Nanobody variants against a CN hydrolase domain-containing protein

This site asks a binder to cover a surface rich in carboxylates, interspersed with arginines and nonpolar side chains. Charged groups give up water reluctantly, so burying them generally requires polar partners in return. The target is a CN hydrolase domain-containing protein, and the binder is a 125-residue nanobody. All structures and binding outcomes here are computed, not measured.

Target sequence: MKIAFVEWPEGLSVDHGEWQRLMCSIQAAEIDLLVTNELPFGRWIADERSFSEDLARYSIDAHERGLEALAALKLPAIISSRPIWYNERLVNEAFVLEHGYVRALHRKQYFPSEPGWYEDDWFVGDGSGFAVNEVLGIKVGILLCTEAMFNEHARAYGKQEASLIIIPRATGRDTTMWKTAAAMASLVSGAYVVSSNRTGRSKSGTVFGGRGFAYAPEGQMLTQTSKANTLQVFELDLALSDAARRSYPCYVSELN

Starting nanobody: QVQLQESGGGLVQPGGSLRLSCAASGFRLGRKSMSWVRQAPGEGREWVSYISMAESRKYYADSVKGRFTIARDNVKNTLYLLMDSLKSDDTAVYYCARLKTLVVGPVYDEDIDVWGQGTQVTVSS

In silico complex, binder last:
């Protein structure tokens, strides 16, 4: 199974030539599953300190247009995230578009609150759990950005027999902590880990560092994106993940 | 309590027009994706139309495209289906439906979390 991950720019619009170039690159790669960065379309609205209903509507519209554009790629599956209304705020929902059919996979529960990432002012957790879902016949776990730092969920995904953990990001230049979190996630779960990231600079000067990456089940990095190669692909082998789940440290039982 | 109540059905001649209304209570209609679904006597449910949360996307079944228009009034918290050029094949019970999430293309029953009671439309000479 061929899995692709990306670094897509801040302010990505499906009506502009950048999208056409990205679309051509994706279609040429013959991909089974595409993973996008977190909230990939339009501007990063959490860059603004205070919630704005107008900016929330803008972001929802950008992602509705984005969903139609993702569907037009005609890939077997695409995993992305989008803002959805939840009372007077938003939820950040990871979803799959699989054979033209959309379904929710996960809603982000943990949010930062710092300059450039005022997500706690925009989004709420709905209290939903961290569950494995089947996508193209493989078991997948989601950790949206900051959620990767709650590594207990990666281990729990491994106990649910996940073969792939997906970490969509919108993070800064320094990838050290994100690579550490992803490598540990692959080690404790026996799953592949893949992470796409936002790149570029927001209107207020927040910098997104790009550098999507993928890890093999035992913590070895497979490849990463760059400015020169904004799309990367790897082959997922279920047998390697199955074997890793039977190996140290995955076989060690939980106390509870 | 979340409820959807349809109205505006009735008997109409072929070629005529009708406007269905769906009053929503217990939630903000403008914050949800919404659909119309119909069921002819002795048949399964057929998706008719869809409107997204931001209204940037409106979809129609091929059988009604160009004749039916979906709309909503967020102040009145009401969904509409404007039906023009009605045919005998449009005879059905019409249901207002709230979706769990945004969709691209046809709406299926599993996409729906709230159903209205339905309103009868009969197209007959």
């Amino acid at each position: 199974m061929k899995i692709a991950f990306v670094e897509w720019p801040e302010g990505l619009s499906v009506d502009h030539g950048e999208w056409q170039r990205l679309m051509c690159s994706i279609q040429a790669a013959e991909i089974d599953l595409l993973v996008t960065n977190e909230l990939p379309f339009g501007r990063w609205i959490a860059d603004e300190r205070s919630f704005s209903e107008d900016l929330a509507r803008y972001s929802i519209d950008a992602h509705e247009r984005g969903l139609e554009a993702l569907a037009a790629l005609k890939l077997p599956a695409i995993i992305s995230s989008r803002p959805i209304w939840y009372n007077e705020r938003l939820v950040n929902e990871a979803f799959v578009l699989e054979h033209g059919y959309v379904r929710a996979l996960h809603r982000k529960q943990y949010f930062p609150s710092e300059p450039g990432w005022y997500e706690d002012d925009w989004f709420v957790g709905d209290g939903s759990g961290f569950a494995v879902n089947e996508v193209l016949g493989i078991k997948v776990g989601i950790l949206l950005c900051t959620e990767a730092m709650f590594n207990e969920h990666a281990r729990a995904y491994g106990k649910q027999e996940a073969s792939l953990i997906i970490i969509p990001r919108a993070t800064g230049r320094d990838t050290t902590m994100w690579k550490t979190a992803a490598a540990m996630a692959s080690l404790v779960s026996g799953a592949y880990v893949v992470s796409s990231n936002r790149t570029g600079r927001s209107k207020s000067g927040t910098v997104f560092g790009g550098r999507g990456f993928a890890y093999a089940p035992e913590g070895q990095m497979l490849t990463q994106t760059s400015k020169a190669n904004t799309l990367q692909v790897f082959e997922l082998d279920l047998a390697l993940s199955d074997a890793a789940r039977r190996s140290y440290p995955c076989y060690v039982s939980e106390l509870n | 309590q979340v409820q959807l109540q349809e109205s505006g059905g009735g008997l109409v001649q072929p070629g005529g027009s009708l406007r269905l209304s769906c009053a929503a209570s217990g939630f903000r209609l403008g914050r949800k994706s919404m659909s119309w679904v119909r069921q002819a006597p002795g048949e399964g449910r057929e998706w008719v139309s869809y409107i997204s949360m931001a209204e940037s996307r409106k979809y129609y079944a091929d059988s009604v495209k160009g004749r039916f228009t979906i709309a909503r009034d967020n102040v009145k918290n009401t969904l509409y289906l404007l039906m023009d050029s009605l045919k005998s094949d449009d005879t059905a019970v019409y249901y207002c439906a709230r979706l769990k999430t945004l969709v691209v293309g046809p709406v299926y029953d599993e996409d729906i979390d709230v159903w209205g009671q339905g309103t009868q439309v009969t197209v007959s000479s």

Numbering runs sequentially along each chain, with no antibody scheme. In the starting model, CDR1 reaches target E53, W85 and E88, CDR2 lies along the helix bearing D61, E64 and E68, and CDR3 meets target L67, R82 and Y101. This design is the first running best.

M53→Q in CDR2 is worth a look, because it is predicted to improve binding. The methionine rests against target W85 and hydrogen-bonds through its backbone to target E64. Glutamine keeps the backbone bond and shows no new contact in this model, so the contacts leave the gain unexplained. Q53 is carried forward.

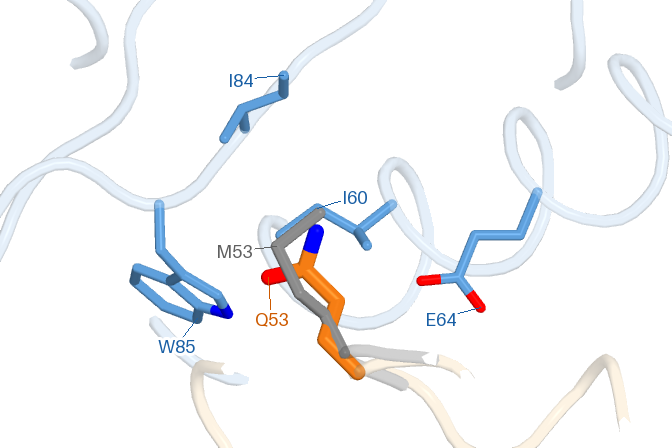
M53→Q beside target I60, E64, I84 and W85, with the old side chain gray, the new one orange and target residues blue. In every panel, a dashed line is a polar contact in that particular model; some don't hold up in repeat predictions, and the text doesn't count them.

Relative to the running best, R57→H in CDR2 makes the predicted interaction far weaker. Binder R57 forms a salt bridge with target E68 and lies against target R65 despite their like charges. The histidine variant cannot be placed reliably on the target. A short, mostly neutral ring may fit poorly here, but no dependable contacts confirm this. Arginine stays.

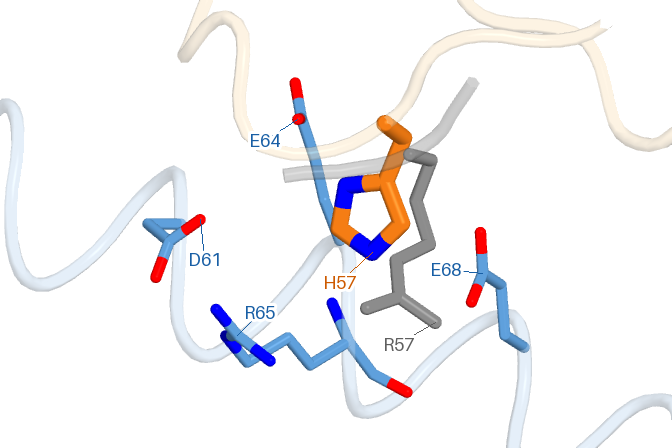
Binder R57→H with target D61, E64, R65 and E68.

S56→Y in CDR2 is annotated as probably a much worse binder in the prediction. The serine hydrogen-bonds to target D61 and E64 and touches R65. With tyrosine, no trustworthy binding arrangement emerges, plausibly because the ring cannot fit where a small hydroxyl meets the acids. Serine stays.

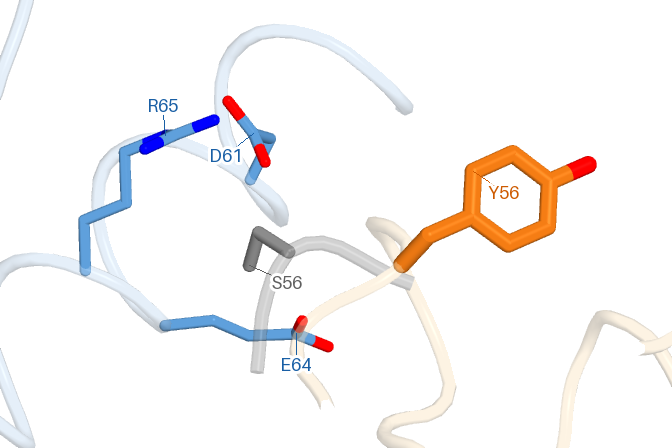
S56→Y laid onto the earlier design's pose, with target D61, E64 and R65.

The K32→Y variant, in CDR1, is a keeper, modelled to bind far better. Lysine has no stable target contact, whereas tyrosine leans against target E88. Binder R28 adds a backbone hydrogen bond to E88, and binder S52 settles against target E64. Binder R31 trades its E88 salt bridge for packing and loses its bond to the target N87 backbone, while binder L102 leaves target R82. A closer fit around E88 seems to outweigh these losses. Y32 joins Q53 in the running best.

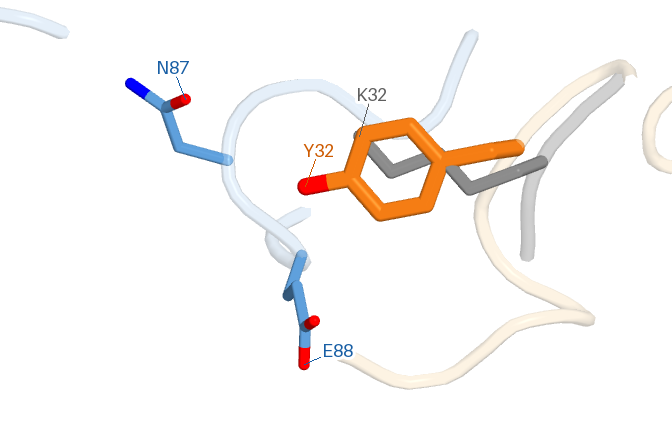
K32→Y with target N87 and E88.

There is reason to expect that E55→S in CDR2 makes binding much weaker. The glutamate only grazes target R57 and E64, and serine only grazes E64. Elsewhere, binder L102 shifts from target I84 toward L67 and R82, and binder R57 gains contact with E64. Binder V104 loses target A71, and binder D111 loses its bond to target Y101. The negative charge may help by attracting target R57, though such faint contacts hardly explain so large a drop. Glutamate stays.

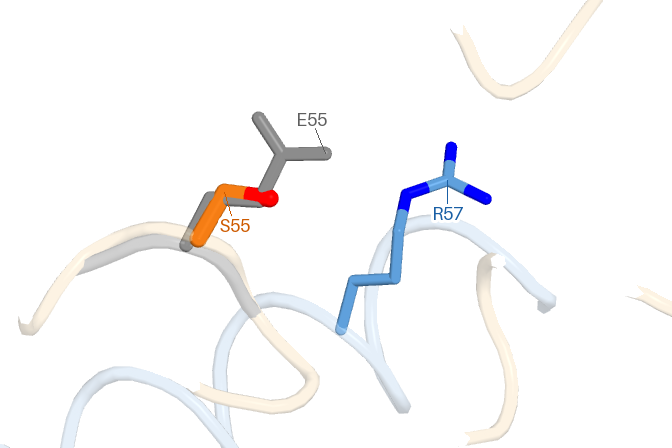
E55→S with target R57.

R57→S may leave the binder about as potent as the running best, by prediction. Serine replaces the salt bridge to target E68 with a hydrogen bond and removes the positive charge beside target R65. Neighbouring binder S56 gains packing and a backbone bond to target E64. Relief from repulsion and the new contacts may offset the lost ion pair. The substitution is not adopted.

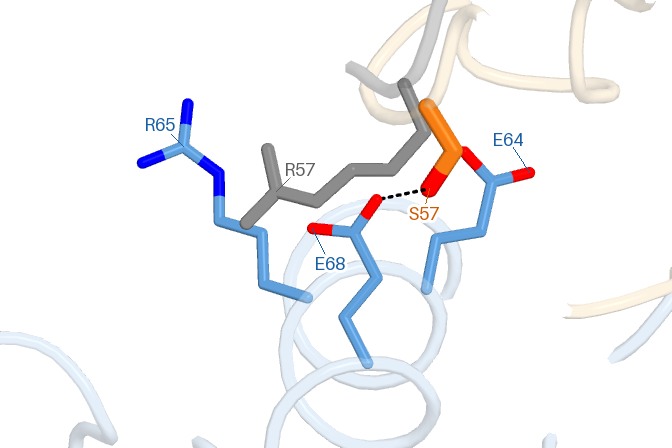
Binder R57→S with target E64, R65 and E68.

R28→N in CDR1 is worth a look, because it is predicted to impair binding. Asparagine keeps the backbone bond to target E88 but gives up arginine's salt bridge and packing there, suggesting that reach and positive charge matter. Binder Y59 also loses its packing against target E68, and binder D111 its bond to target Y101. R28 stays.

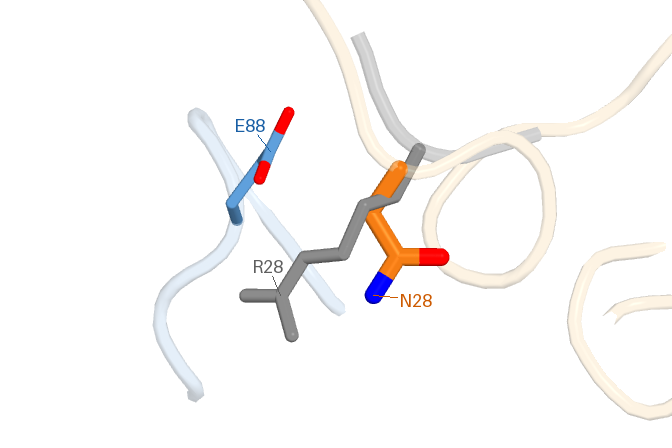
R28→N with target E88.

Relative to the running best, Y59→R in CDR2 makes the computed interaction weaker. Tyrosine both hydrogen-bonds to target E68 and lies against it. Arginine offers a salt bridge instead, while binder R57 gains contact with target E64. Since R57 already pairs with E68, another flexible cation may add less than the ring provides. Tyrosine stays.

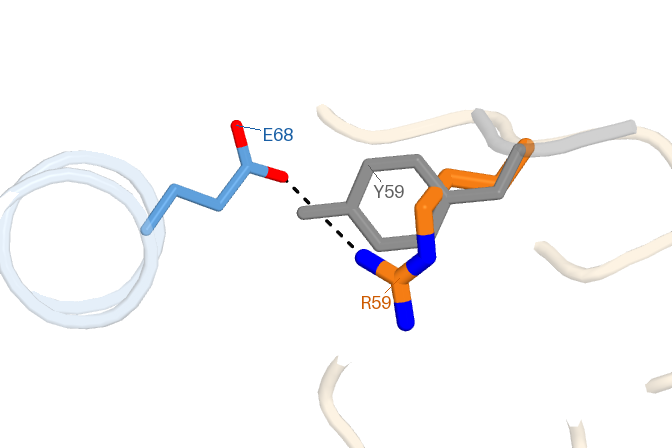
Y59→R with target E68.

T101→Y in CDR3 is annotated as probably a far worse binder in the model. Threonine hydrogen-bonds to target R82, whereas the tyrosine merely brushes target R82 and V102. Binder L102 moves from target I84 to R82, and binder S52 and Y59 lose packing against the acidic helix. The ring apparently costs a polar bond and unsettles the wider fit. Threonine stays.

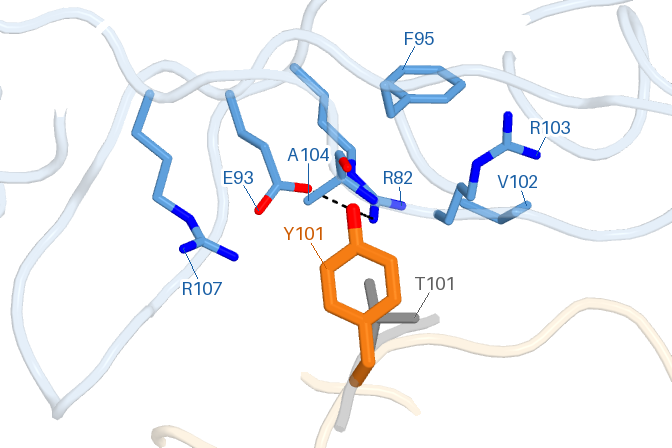
Binder T101→Y with target R82, E93, F95, V102, R103, A104 and R107.

The binder R57→G variant is one to drop, with far worse predicted binding. Glycine offers nothing to target E68 and scarcely reaches target E64. Binder Q53 and S56 lose hydrogen bonds to E64 and S52 loses its packing there, despite added contacts from binder A54 and L102. Because serine is tolerated, lost charge alone is an unlikely cause. Glycine's flexibility may loosen CDR2.

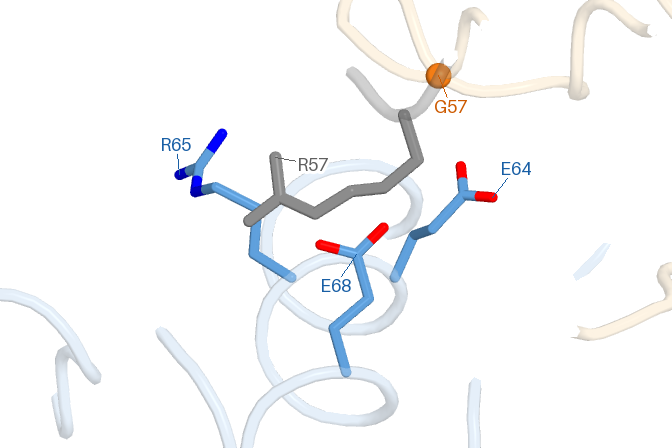
Binder R57→G with target E64, R65 and E68.

There is reason to expect that V104→Y in CDR3 makes binding much weaker. Both side chains touch the nonpolar patch of target L67, A71 and V102. With tyrosine, binder L102 gains contact with target R82, but binder T101 loses its bond to that arginine, and S52 and Y59 lose packing against the helix. The bulkier group may reach the patch only by displacing other parts of the binder. Valine stays.

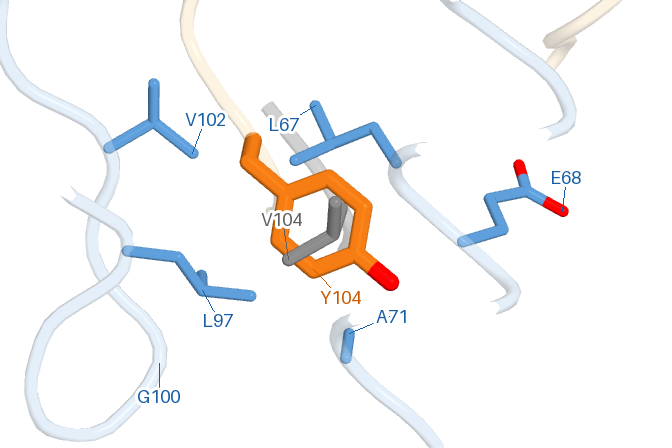
V104→Y with target L67, E68, A71, L97, G100 and V102.

A54→Y in CDR2 may render the binder far less potent than the running best, by prediction. Alanine nestles against target I60 and D61, with its backbone bonded to target R57 and E64. The tyrosine variant yields no reliable complex, so crowding against the helix is only an inference. Alanine stays.

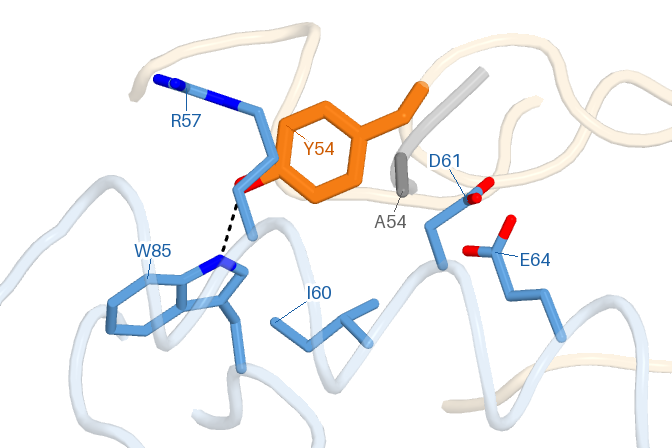
A54→Y with target R57, I60, D61, E64 and W85.

Binder R57→L is worth a look, because it is predicted to improve binding. Leucine gives up the salt bridge but lies against target E64 and E68, presumably along their methylene groups, and puts no charge beside target R65. Binder S56 gains packing and a backbone bond to E64. Serine at 57 brings the same charge relief and S56 contacts without a net gain, so leucine's nonpolar packing probably makes the difference. Histidine, tried on an earlier background, suggests that bulk alone is insufficient. L57 is carried forward.

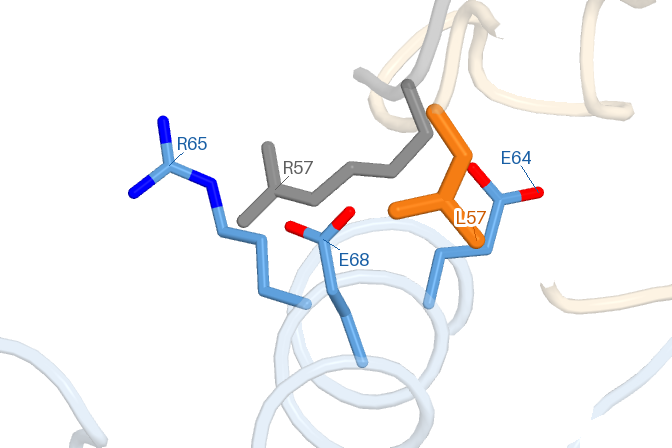
Binder R57→L with target E64, R65 and E68.

Relative to the running best, E55→D makes the modelled interaction neither stronger nor weaker. Glutamate here only skims target E64, while aspartate forms a salt bridge with target R57, and binder A54 gains a backbone bond to that arginine. These contacts bring no evident benefit. Alongside the serine result, this suggests that negative charge matters more than the exact pairing. Glutamate stays.

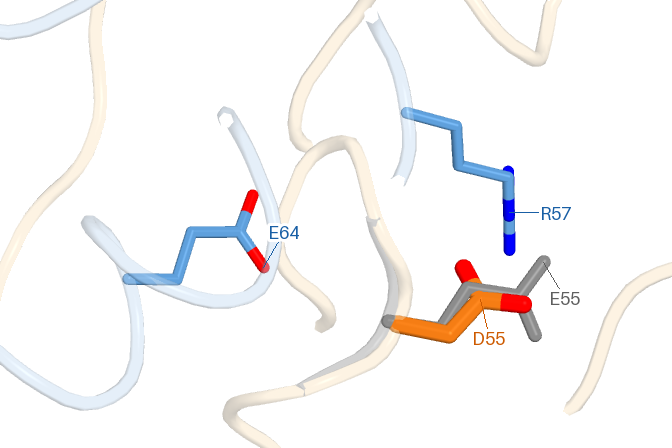
E55→D with target R57 and E64.

The best design overall combines K32→Y, M53→Q and R57→L. It is predicted to bind far better than the start, with a confidently modelled interface in which Q53 touches target I84 and W85 and hydrogen-bonds to the W85 backbone.

Final nanobody: QVQLQESGGGLVQPGGSLRLSCAASGFRLGRYSMSWVRQAPGEGREWVSYISQAESLKYYADSVKGRFTIARDNVKNTLYLLMDSLKSDDTAVYYCARLKTLVVGPVYDEDIDVWGQGTQVTVSS

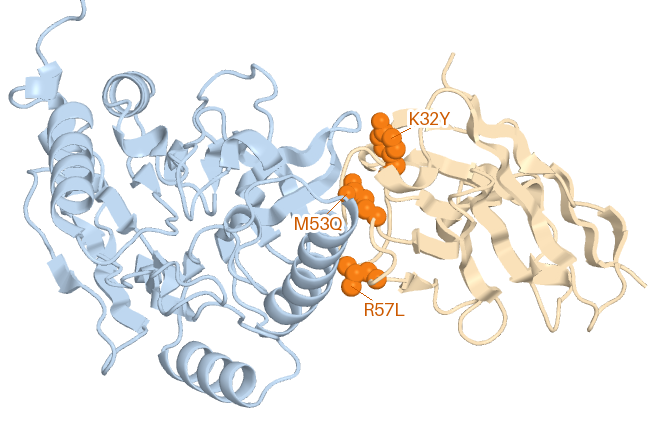
The whole final complex, with the target pale blue, the binder pale orange and side chains that differ from the start as orange spheres.

Against this target, the predictions favor a CDR2 that sits close to the acidic helix and hydrogen-bonds to target E64 through binder positions 52, 53, 54 and 56. On the binder, they favor glutamine at 53, small residues at 54 and 56, an acid at 55, leucine at 57 and tyrosine at 59. Around target E88, they favor a long cation at binder 28 and tyrosine at 32. In CDR3, they favor a small hydroxyl at 101 for target R82 and a compact nonpolar side chain at 104. They disfavor tyrosine at binder 54, 56, 101 and 104, glycine or histidine at 57, and serine at 55. Acidic as the site is, an added salt bridge is not automatically a gain: beside target E68, well-fitted neutral side chains are predicted to bind better than arginine.